# An Antibody Fv Against D-dopachrome Decarboxylase, Residue by Residue

The target is D-dopachrome decarboxylase from the lancelet *Branchiostoma floridae*, possibly one domain of it: MKWNSFPMSLWHVGRSLSLAGVLQCRPFSICKPARMPIVHIKTNLTQDQISDDFIKDTVKMVSGQVGKAESRVVVHVDAGQRMYLAGFDPFLLFEISDIGTLEQEADREKYTKAFFDFRVSQKLPVKYERIEVVFHRLPANEVGQKGTLRSNIVI

The starting binder is an antibody Fv, with each chain numbered sequentially from its first residue: VH: EVKLEESGGGLVQAGGSMKLSCVASGFTFGFISDNWVRQSPEKGLEWVAEIKDKYSRYATHYAESVKGRFSISRDDSRSTVYLQMNNLRAEDTGIYYCTRTFIKGLEYYSYWGQGTSVTVSS VL: DIVLTQSPASLAVSPGQRATISCRPSESLDNYGYILFNWFQQKPGQPPKLLIYAESNRASGVPARFTGSGSGTDFSLNIHPMEEDDIAMYFCQQDTTLPITFGGGTKLEIK

This is the structural model for those sequences.
């Protein structure tokens, strides 16, 4: 669909495409459906070291990277965890789960760099070699939302 | 390449107020921190204030010596960073630099303007 | 606050020789993760210019004769071979934790 390449005033609202060969573009089903990333942060840093501001900043960073609205980004932090990697020094694990935005290796590499830069910008006391990023690519038929599977929801 | 140009310095009496401006040009990417750093013979280089970009919700931080008296802000539409200085003291005298630092791909960038002179007379 | 003790305060070096500037933080920086320990050059009438970031990485356009090294509690800037264009003030900086702090500076001159 090409209506993002035109001013909306050049096209009637409600133009839609259907499988019956009628060119229709439903208002809610634009060509780039939104997806909901879940960011799970696991760390042996204490709760006092992981502020609410850090959580809000994570939402903005991930929203900007994957191109989804901030209201769709979920951040879950498990601070104060027992974690071991050649000792108990600070360790930071980012796990990002999403539908459709994690499929390309080039994108995952870009996101990895962003998470590492983010940790530096936030001045977290974790050495760069003690940070890991894990990507969970989710098919829409494995995510439940609005009482059904995400694959059944036209967005 | 980032270029920064400060303005607004000059002579001011102790207890007075002054507003510095810094116009930024050139492209910037990554996580941005804009700062004011001052330089004097007595104290050398001294960090004054920080304002972060929109990805850190424009968070601000201040050196203890200026907290409550100085306010940093930015106007993205004018590509300008400001430092409002109130209740100025003789020890605030110095050259004030606007700096932009950012992180991209674990590379660190630090750009400095030419500075603007602030003299606080007693 | 992390105090950076820079030495010597003044250094005179013959062209072609090695200049070494030391900077010691008041506490180990190893516990702060990614260590943004930086070196700046300031020529007369100019602002500071970034030379070295994150301990040992040269900023873009900085000649290979500038090298940074160190760990935790002891950092150094090496200039070899020394050139007349290198006459300047040199400052270390930590940008690892707030407040950002600087060393007192080293004046580098031709011997």
């Amino acid at each position: 669909m090409k209506w993002n390449s035109f001013p909306m005033s050049l096209w009637h609202v409600g133009r839609s495409l259907s499988l019956a060969g009628v060119l229709q573009c439903r208002p809610f089903s634009i060509c780039k459906p939104a997806r909901m990333p879940i960011v799970h942060i696991k760390t042996n840093l204490t709760q006092d070291q992981i502020s609410d501001d850090f959580i809000k900043d994570t939402v903005k960073m991930v929203s900007g990277q994957v191109g989804k609205a901030e209201s769709r980004v979920v951040v879950h932090v498990d601070a104060g965890q027992r974690m071991y990697l050649a000792g108990f020094d600070p360790f930071l694990l980012f796990e990002i789960s999403d539908i459709g935005t994690l499929e390309q290796e080039a994108d995952r590499e870009k996101y990895t760099k962003a998470f590492f830069d983010f940790r530096v910008s936030q001045k977290l006391p974790v050495k760069y070699e003690r940070i890991e990023v894990v990507f969970h690519r989710l098919p829409a038929n494995e995510v439940g939302q609005k009482g059904t599977l995400r694959s059944n929801i036209v967005i | 390449e980032v270029k920064l140009e400060e303005s607004g310095g000059g002579l001011v009496q102790a207890g007075g107020s002054m507003k510095l401006s810094c116009v930024a040009s050139g492209f910037t990417f990554g996580f941005i921190s804009d700062n004011w750093v001052r330089q004097s013979p007595e104290k050398g280089l001294e960090w004054v204030a920080e304002i972060k970009d929109k990805y850190s919700r424009y968070a601000t931080h201040y050196a203890e010596s200026v907290k409550g008296r100085f306010s940093i802000s930015r106007d993205d539409s004018r590509s300008t960073v400001y430092l409002q200085m109130n209740n100025l003291r003789a020890e605030d005298t110095g050259i004030y630099y606007c700096t932009r630092t950012f992180i991209k791909g674990l590379e660190y960038y630090s750009y400095w303007g030419q500075g603007t002179s602030v003299t606080v007379s007693s | 606050d992390i105090v950076l003790t820079q030495s010597p305060a003044s250094l005179a070096v013959s062209p072609g020789q090695r200049a070494t500037i030391s900077c010691r933080p008041s506490e180990s920086l190893d516990n702060y993760g990614y260590i943004l320990f930086n070196w700046f050059q300031q020529k007369p009438g100019q602002p500071p210019k970034l030379l070295i970031y994150a301990e040992s990485n040269r900023a873009s356009g900085v000649p290979a004769r500038f090298t940074g090294s160190g760990s935790g509690t002891d950092f150094s800037l090496n200039i070899h071979p020394m050139e007349e264009d290198d006459i300047a003030m040199y400052f270390c900086q930590q940008d690892t934790t707030l407040p950002i702090t600087f060393g007192g500076g080293t004046k580098l001159e031709i011997k």

Every structure described here, and every stated effect on binding, comes from computational prediction and not from a laboratory measurement.

## Heavy-chain CDR-H1 and CDR-H2

The first variant carries two heavy-chain mutations, F31Y in CDR-H1 and R57K in CDR-H2. Both are conservative: F31Y adds a hydroxyl to an aromatic ring, and R57K exchanges one positively charged side chain for another. The model cannot place the starting antibody on the target with any confidence, so the contacts of F31 and R57 cannot be read.

The variant scores below the starting antibody, which therefore remains the working design, the version that each new variant is built on and compared with. Y31 and K57 have no dependable position either, so the contacts do not explain the result, and the two mutations cannot be told apart.

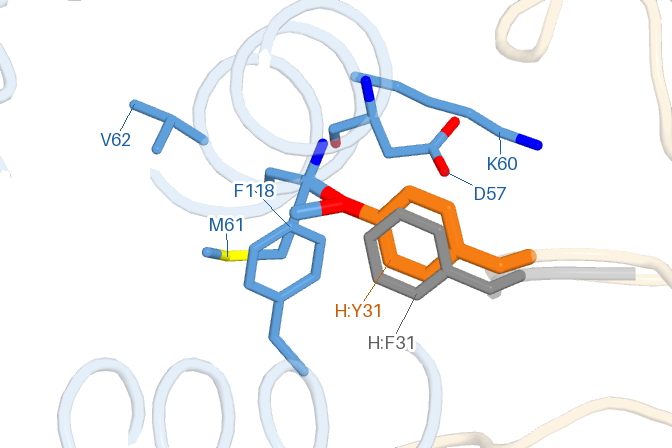
Heavy-chain F31Y, with the old side chain in gray, the new one in orange and the target's D57, K60, M61, V62 and F118 in blue. Here and below, any dashes link polar atoms that lie close in one sampled model; the discussion ignores those that don't recur across predictions.

## Light-chain CDR-L1 and CDR-L3

The next variant changes the light chain twice, with Y34L in CDR-L1 and L98Y in CDR-L3. One position trades an aromatic ring with a hydroxyl for a smaller, fully nonpolar side chain, and the other does the reverse. The old contacts are again unreadable, for want of a trustworthy pose.

By the model, this variant is more likely to bind than the working design, and both mutations are carried forward. Contacts can now be read: light-chain L34 rests against the target's R119 and V120, and light-chain Y98 lies against K123. A nonpolar leucine plausibly suits V120, but the variant does not show how much either mutation contributes.

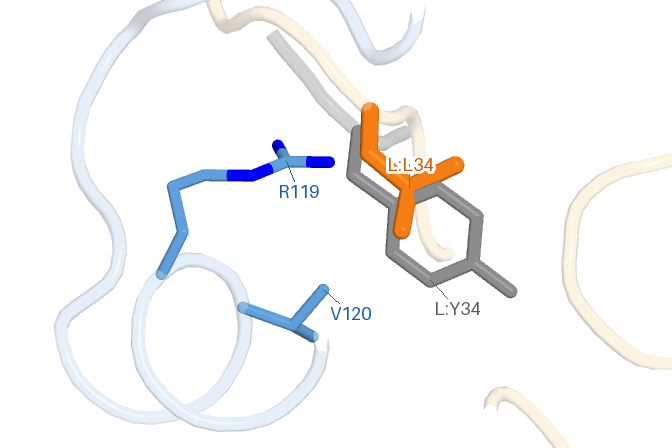
Light-chain Y34L beside the target's R119 and V120.

## Heavy-chain CDR-H2 and its neighbors

Heavy-chain K54 sits in CDR-H2, where it makes only slight contact with the target's K60. The mutation K54E, made alone, reverses its charge.

Predicted binding is improved, and E54 joins the working design. The new side chain still only grazes K60, so the contact itself hardly changes. The likely reason is charge: a lysine near K60 sets two positive charges close together, while a glutamate offers an opposite one.

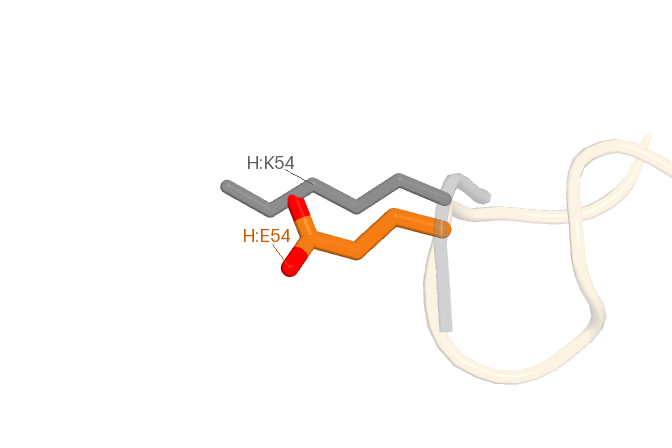
Heavy-chain K54E, with no target residue close enough to be drawn.

The following variant pairs heavy-chain R57K with light-chain L36Y. R57 now has readable contacts: it lies against D53, K56 and K60 of the target and forms salt bridges with D53 and D57. In CDR-L1, light-chain L36 sits against V120.

This variant scores far below the working design, and neither mutation is kept. The model no longer settles on a reliable placement, so nothing can be said about what K57 or Y36 touches. K57 keeps the positive charge, which suggests that charge alone may not replace the arginine, but Y36 could equally be responsible.

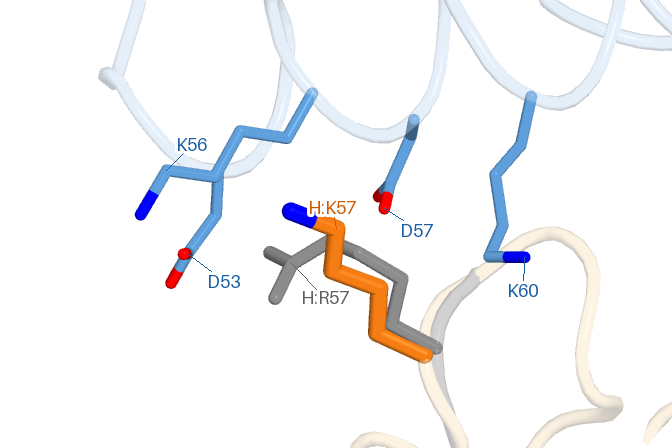
Heavy-chain R57K, laid onto the earlier design's pose, near the target's D53, K56, D57 and K60.

Heavy-chain R57 is then changed by itself, to leucine. The residue being replaced still has its salt bridges with D53 and D57 and its contacts with D53, K56 and K60.

R57L is predicted to destabilize the complex severely, and R57 stays. The confident pose is lost again, this time with a single mutation to account for it. Leucine has no charge to pair with the two aspartates, which is the probable cause.

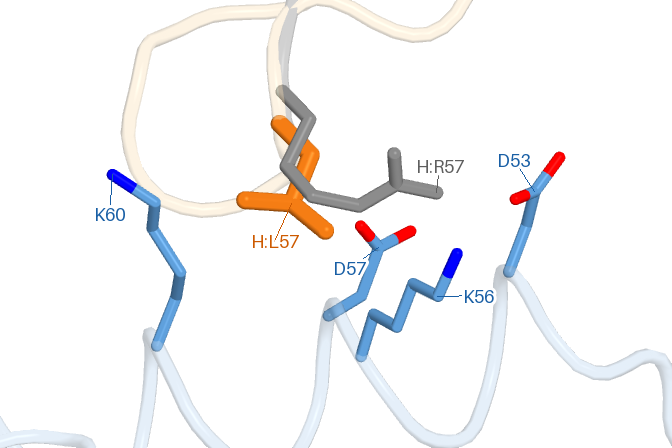
Heavy-chain R57L near the target's D53, K56, D57 and K60.

## CDR-H1 and CDR-H2 with light-chain CDR-L3

Another variant combines heavy-chain F31L with light-chain T96V. F31 nestles among M61, D117, F118 and S121 of the target, while T96, in CDR-L3, makes a marginal contact with K123. Both replacements are nonpolar; the first removes an aromatic ring, and the second removes a hydroxyl.

The pair is expected to hurt badly, and the working design is unchanged. With no dependable pose for the variant, the contacts of L31 and V96 are unknown. Leucine may fill the space beside M61 and F118 less well than the flat ring of phenylalanine, though T96V could share the blame.

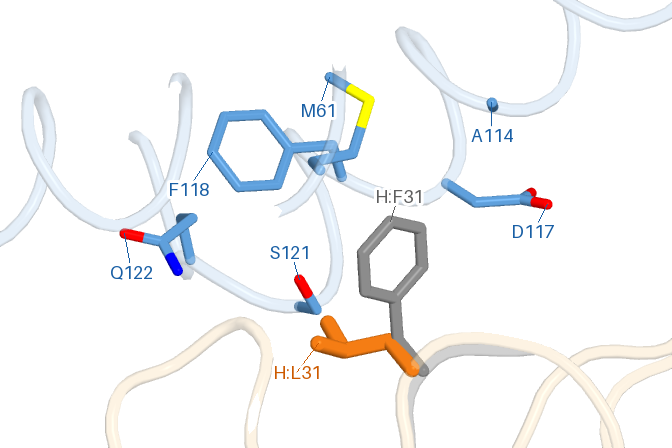
Heavy-chain F31L, laid onto the earlier design's pose, near the target's M61, A114, D117, F118, S121 and Q122.

Heavy-chain E54K and light-chain Y98L come next, each restoring the residue found in the starting antibody. E54 has its slight contact with K60, and Y98 lies against K123.

Together they leave the variant less likely to bind, by the model, and both are dropped. K54 touches K60 as lightly as E54 did, whereas L98 has no lasting contact with the target. The return of a positive charge near K60 and the loss of the tyrosine's contact with K123 are both plausible causes, and this variant cannot separate them.

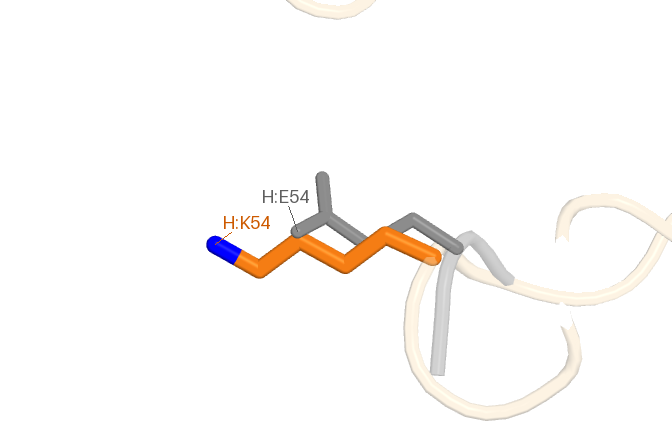
Heavy-chain E54K, with no target residue close enough to be drawn.

The next pair is heavy-chain S56N and light-chain T96K. S56, in CDR-H2, forms a hydrogen bond with the target's Q122, and T96 has its marginal contact with K123. Asparagine is polar like serine but larger; lysine brings a positive charge.

Predicted binding is greatly reduced, so S56 and T96 remain. The model gives no trustworthy position for either new side chain. K96 might be repelled by K123, as both are positively charged, but S56N is an equally open explanation.

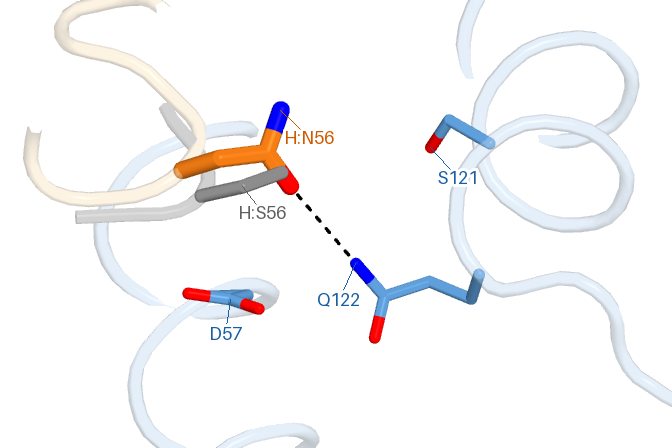
Heavy-chain S56N near the target's D57, S121 and Q122.

## Heavy-chain CDR-H3 and CDR-H1

Two CDR-H3 mutations, I103F and L106G, are now made together in the heavy chain. I103 sits against D117, V120 and S121 of the target. L106 lies against F116 and Y128, and its backbone forms a hydrogen bond with D117.

The variant falls far below the working design, and both original residues are kept. Its pose is too uncertain for the new contacts to be read. Glycine has no side chain to cover F116 and Y128, which may explain part of the loss; the effect of F103 is not isolated.

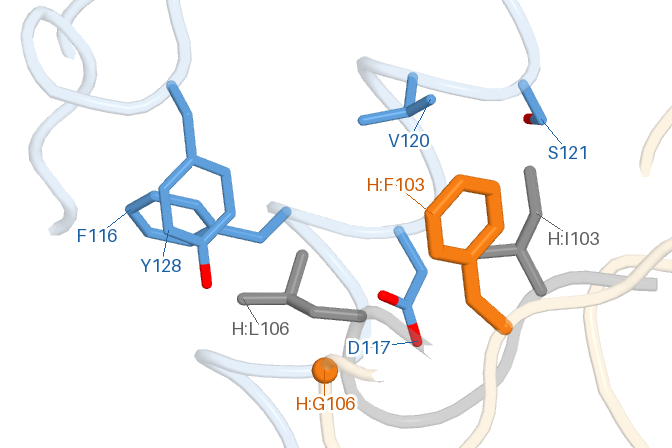
Heavy-chain I103F and L106G near the target's F116, D117, V120, S121 and Y128.

The mutations F29S, in CDR-H1, and F102I, in CDR-H3, form the next heavy-chain variant. Neither phenylalanine has a lasting contact with the target. One gives way to a small polar residue, the other to a nonpolar residue without a ring.

This variant is predicted to stabilize the complex, and S29 and I102 enter the working design. Neither new residue gains a steady contact with the target, and the hydrogen bond between heavy-chain S56 and Q122 disappears. The contacts therefore do not explain the improvement, nor do they show which mutation matters.

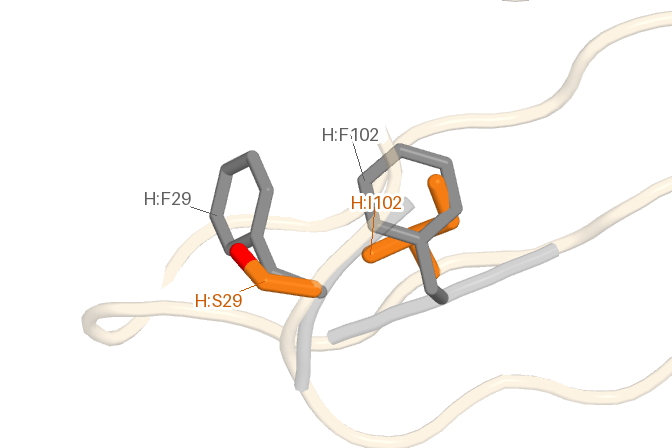
Heavy-chain F29S and F102I, with no target residue close enough to be drawn.

Heavy-chain F31 is next replaced by tryptophan, as a single mutation. The phenylalanine still lies against M61, D117, F118 and S121, and F31W keeps the aromatic character while adding bulk.

By the model, the variant is much less likely to bind, and F31 is retained. No reliable pose remains from which to read the contacts of W31. Because tryptophan is aromatic too, its larger size is the likelier problem.

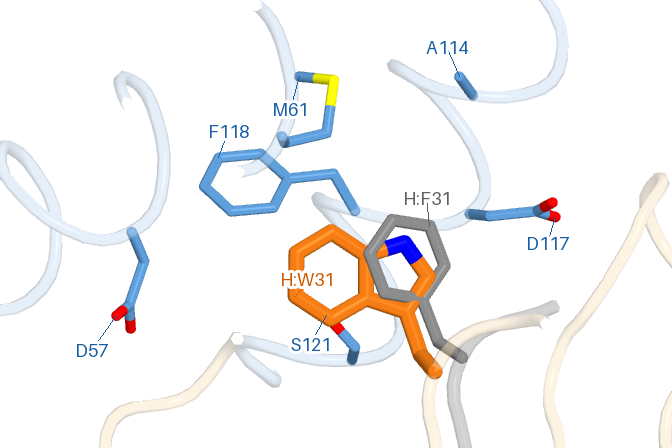
Heavy-chain F31W near the target's D57, M61, A114, D117, F118 and S121.

## CDR-H2, CDR-L1 and CDR-H3

Heavy-chain E54S is paired with light-chain I35Q. E54 touches K60 only lightly, while I35, in CDR-L1, lies against R119, V120 and K123 of the target. Both replacements are polar and uncharged.

The pair is expected to help, and both mutations are carried forward. S54 keeps the light touch on K60. Q35 makes only slight contact, now with R119, Y128 and E129, so the gain does not come from broader contact at that position. A polar glutamine may be more at ease than isoleucine among these charged and polar groups, but the share due to each mutation is unknown.

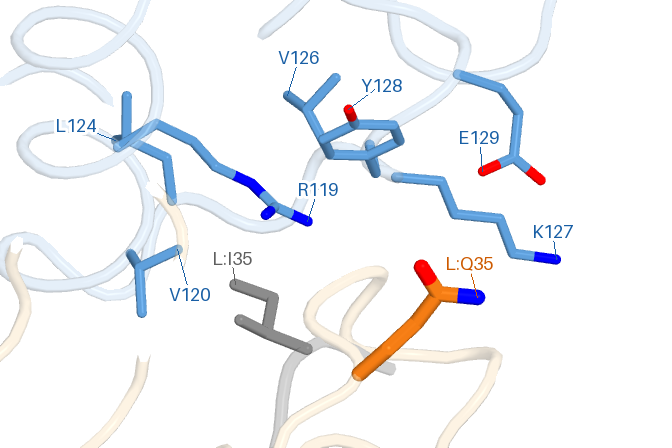
Light-chain I35Q near the target's R119, V120, L124, V126, K127, Y128 and E129.

Heavy-chain I103F returns, this time with light-chain Y32D in CDR-L1. I103 is in contact with D117, V120 and S121, and Y32 brushes L124, P125 and V126.

The variant scores far below the working design, and neither mutation is kept. Here the new contacts are readable. F103 still lies against V120 and S121 but not D117, and D32 grazes only P125 and V126. Elsewhere on the heavy chain, F31 gains contact with A114, Y55 with M61, and S56 a hydrogen bond with Q122, yet the prediction remains poor. A charged aspartate is a doubtful match for nonpolar P125 and V126, though F103 may also contribute.

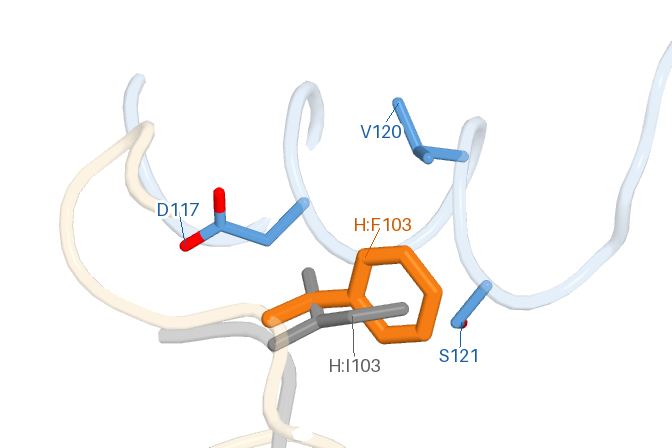
Heavy-chain I103F near the target's D117, V120 and S121.

In CDR-H3, heavy-chain G105 forms a hydrogen bond with D117 through its backbone. The single mutation G105M adds a long, nonpolar side chain.

Predicted binding is essentially unchanged, and the working design keeps G105. M105 retains the backbone hydrogen bond and also lies against K113. The added contact evidently earns little in the model, while the main link at this position needs no particular side chain.

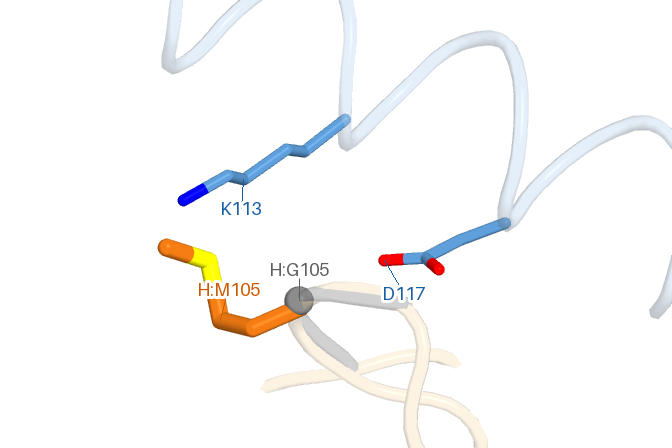
Heavy-chain G105M near the target's K113 and D117.

Light-chain L36, in CDR-L1 and in contact with V120, is changed alone to tryptophan. L36W puts a much larger aromatic side chain in place of a compact nonpolar one.

The mutation is predicted to destabilize the complex strongly, and L36 stays. The confident pose vanishes, so the contacts of W36 are unknown. Excess bulk is the probable reason, which would also fit the poor result of the variant containing L36Y.

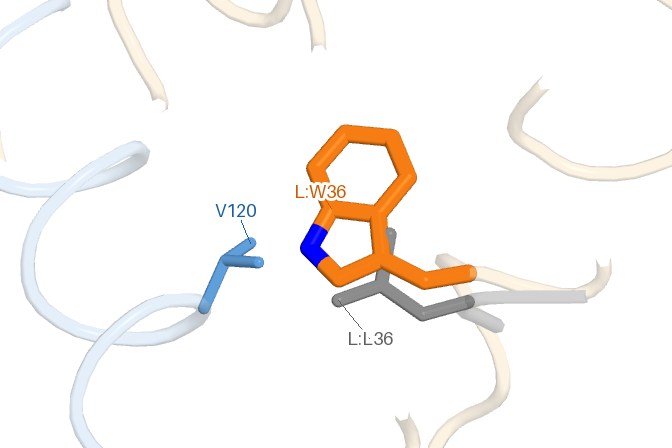
Light-chain L36W near the target's V120.

## The final design

The best design overall carries heavy-chain F29S, K54S and F102I with light-chain Y34L, I35Q and L98Y. It scores far above the starting antibody, and the model has moderate confidence in its interface: VH: EVKLEESGGGLVQAGGSMKLSCVASGFTSGFISDNWVRQSPEKGLEWVAEIKDSYSRYATHYAESVKGRFSISRDDSRSTVYLQMNNLRAEDTGIYYCTRTIIKGLEYYSYWGQGTSVTVSS VL: DIVLTQSPASLAVSPGQRATISCRPSESLDNYGLQLFNWFQQKPGQPPKLLIYAESNRASGVPARFTGSGSGTDFSLNIHPMEEDDIAMYFCQQDTTYPITFGGGTKLEIK

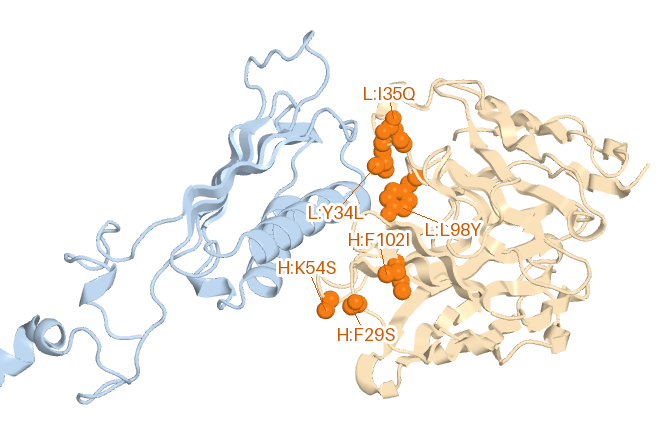
The whole final complex, with the target in pale blue, the binder in pale orange and the side chains that differ from the start as orange spheres.

## What this target wants from a binder

The predictions favor a heavy chain that combines one well-sized aromatic residue, one arginine and a nonpolar CDR-H3. At position 31, phenylalanine suits the surface formed by M61, D117, F118 and S121. Tryptophan fails alone, and tyrosine and leucine do poorly in company with other mutations. At position 57, arginine pairs with D53 and D57. Leucine fails alone, and lysine does poorly in both variants that include it, each time with a second mutation.

In CDR-H3, I103 and L106 supply nonpolar contact, and their replacements are best avoided, although none was tested alone. Position 105 is more tolerant, since its contact with D117 runs through the backbone. Position 54 seems better without a positive charge near K60.

On the light chain, a compact leucine at position 36 is favored against V120, and large aromatic residues there are a risk. L34 and Y98 also appear useful, against R119, V120 and K123, though their effects were never isolated. D30 and D95 form salt bridges with K127 and K123, and the heavy chain's K52 and Y55 contact S121 and K60. These four were never varied, so keeping them is a sensible default and not a tested rule. Finally, a new charge deserves caution wherever it would face a like charge or a nonpolar patch such as P125 and V126.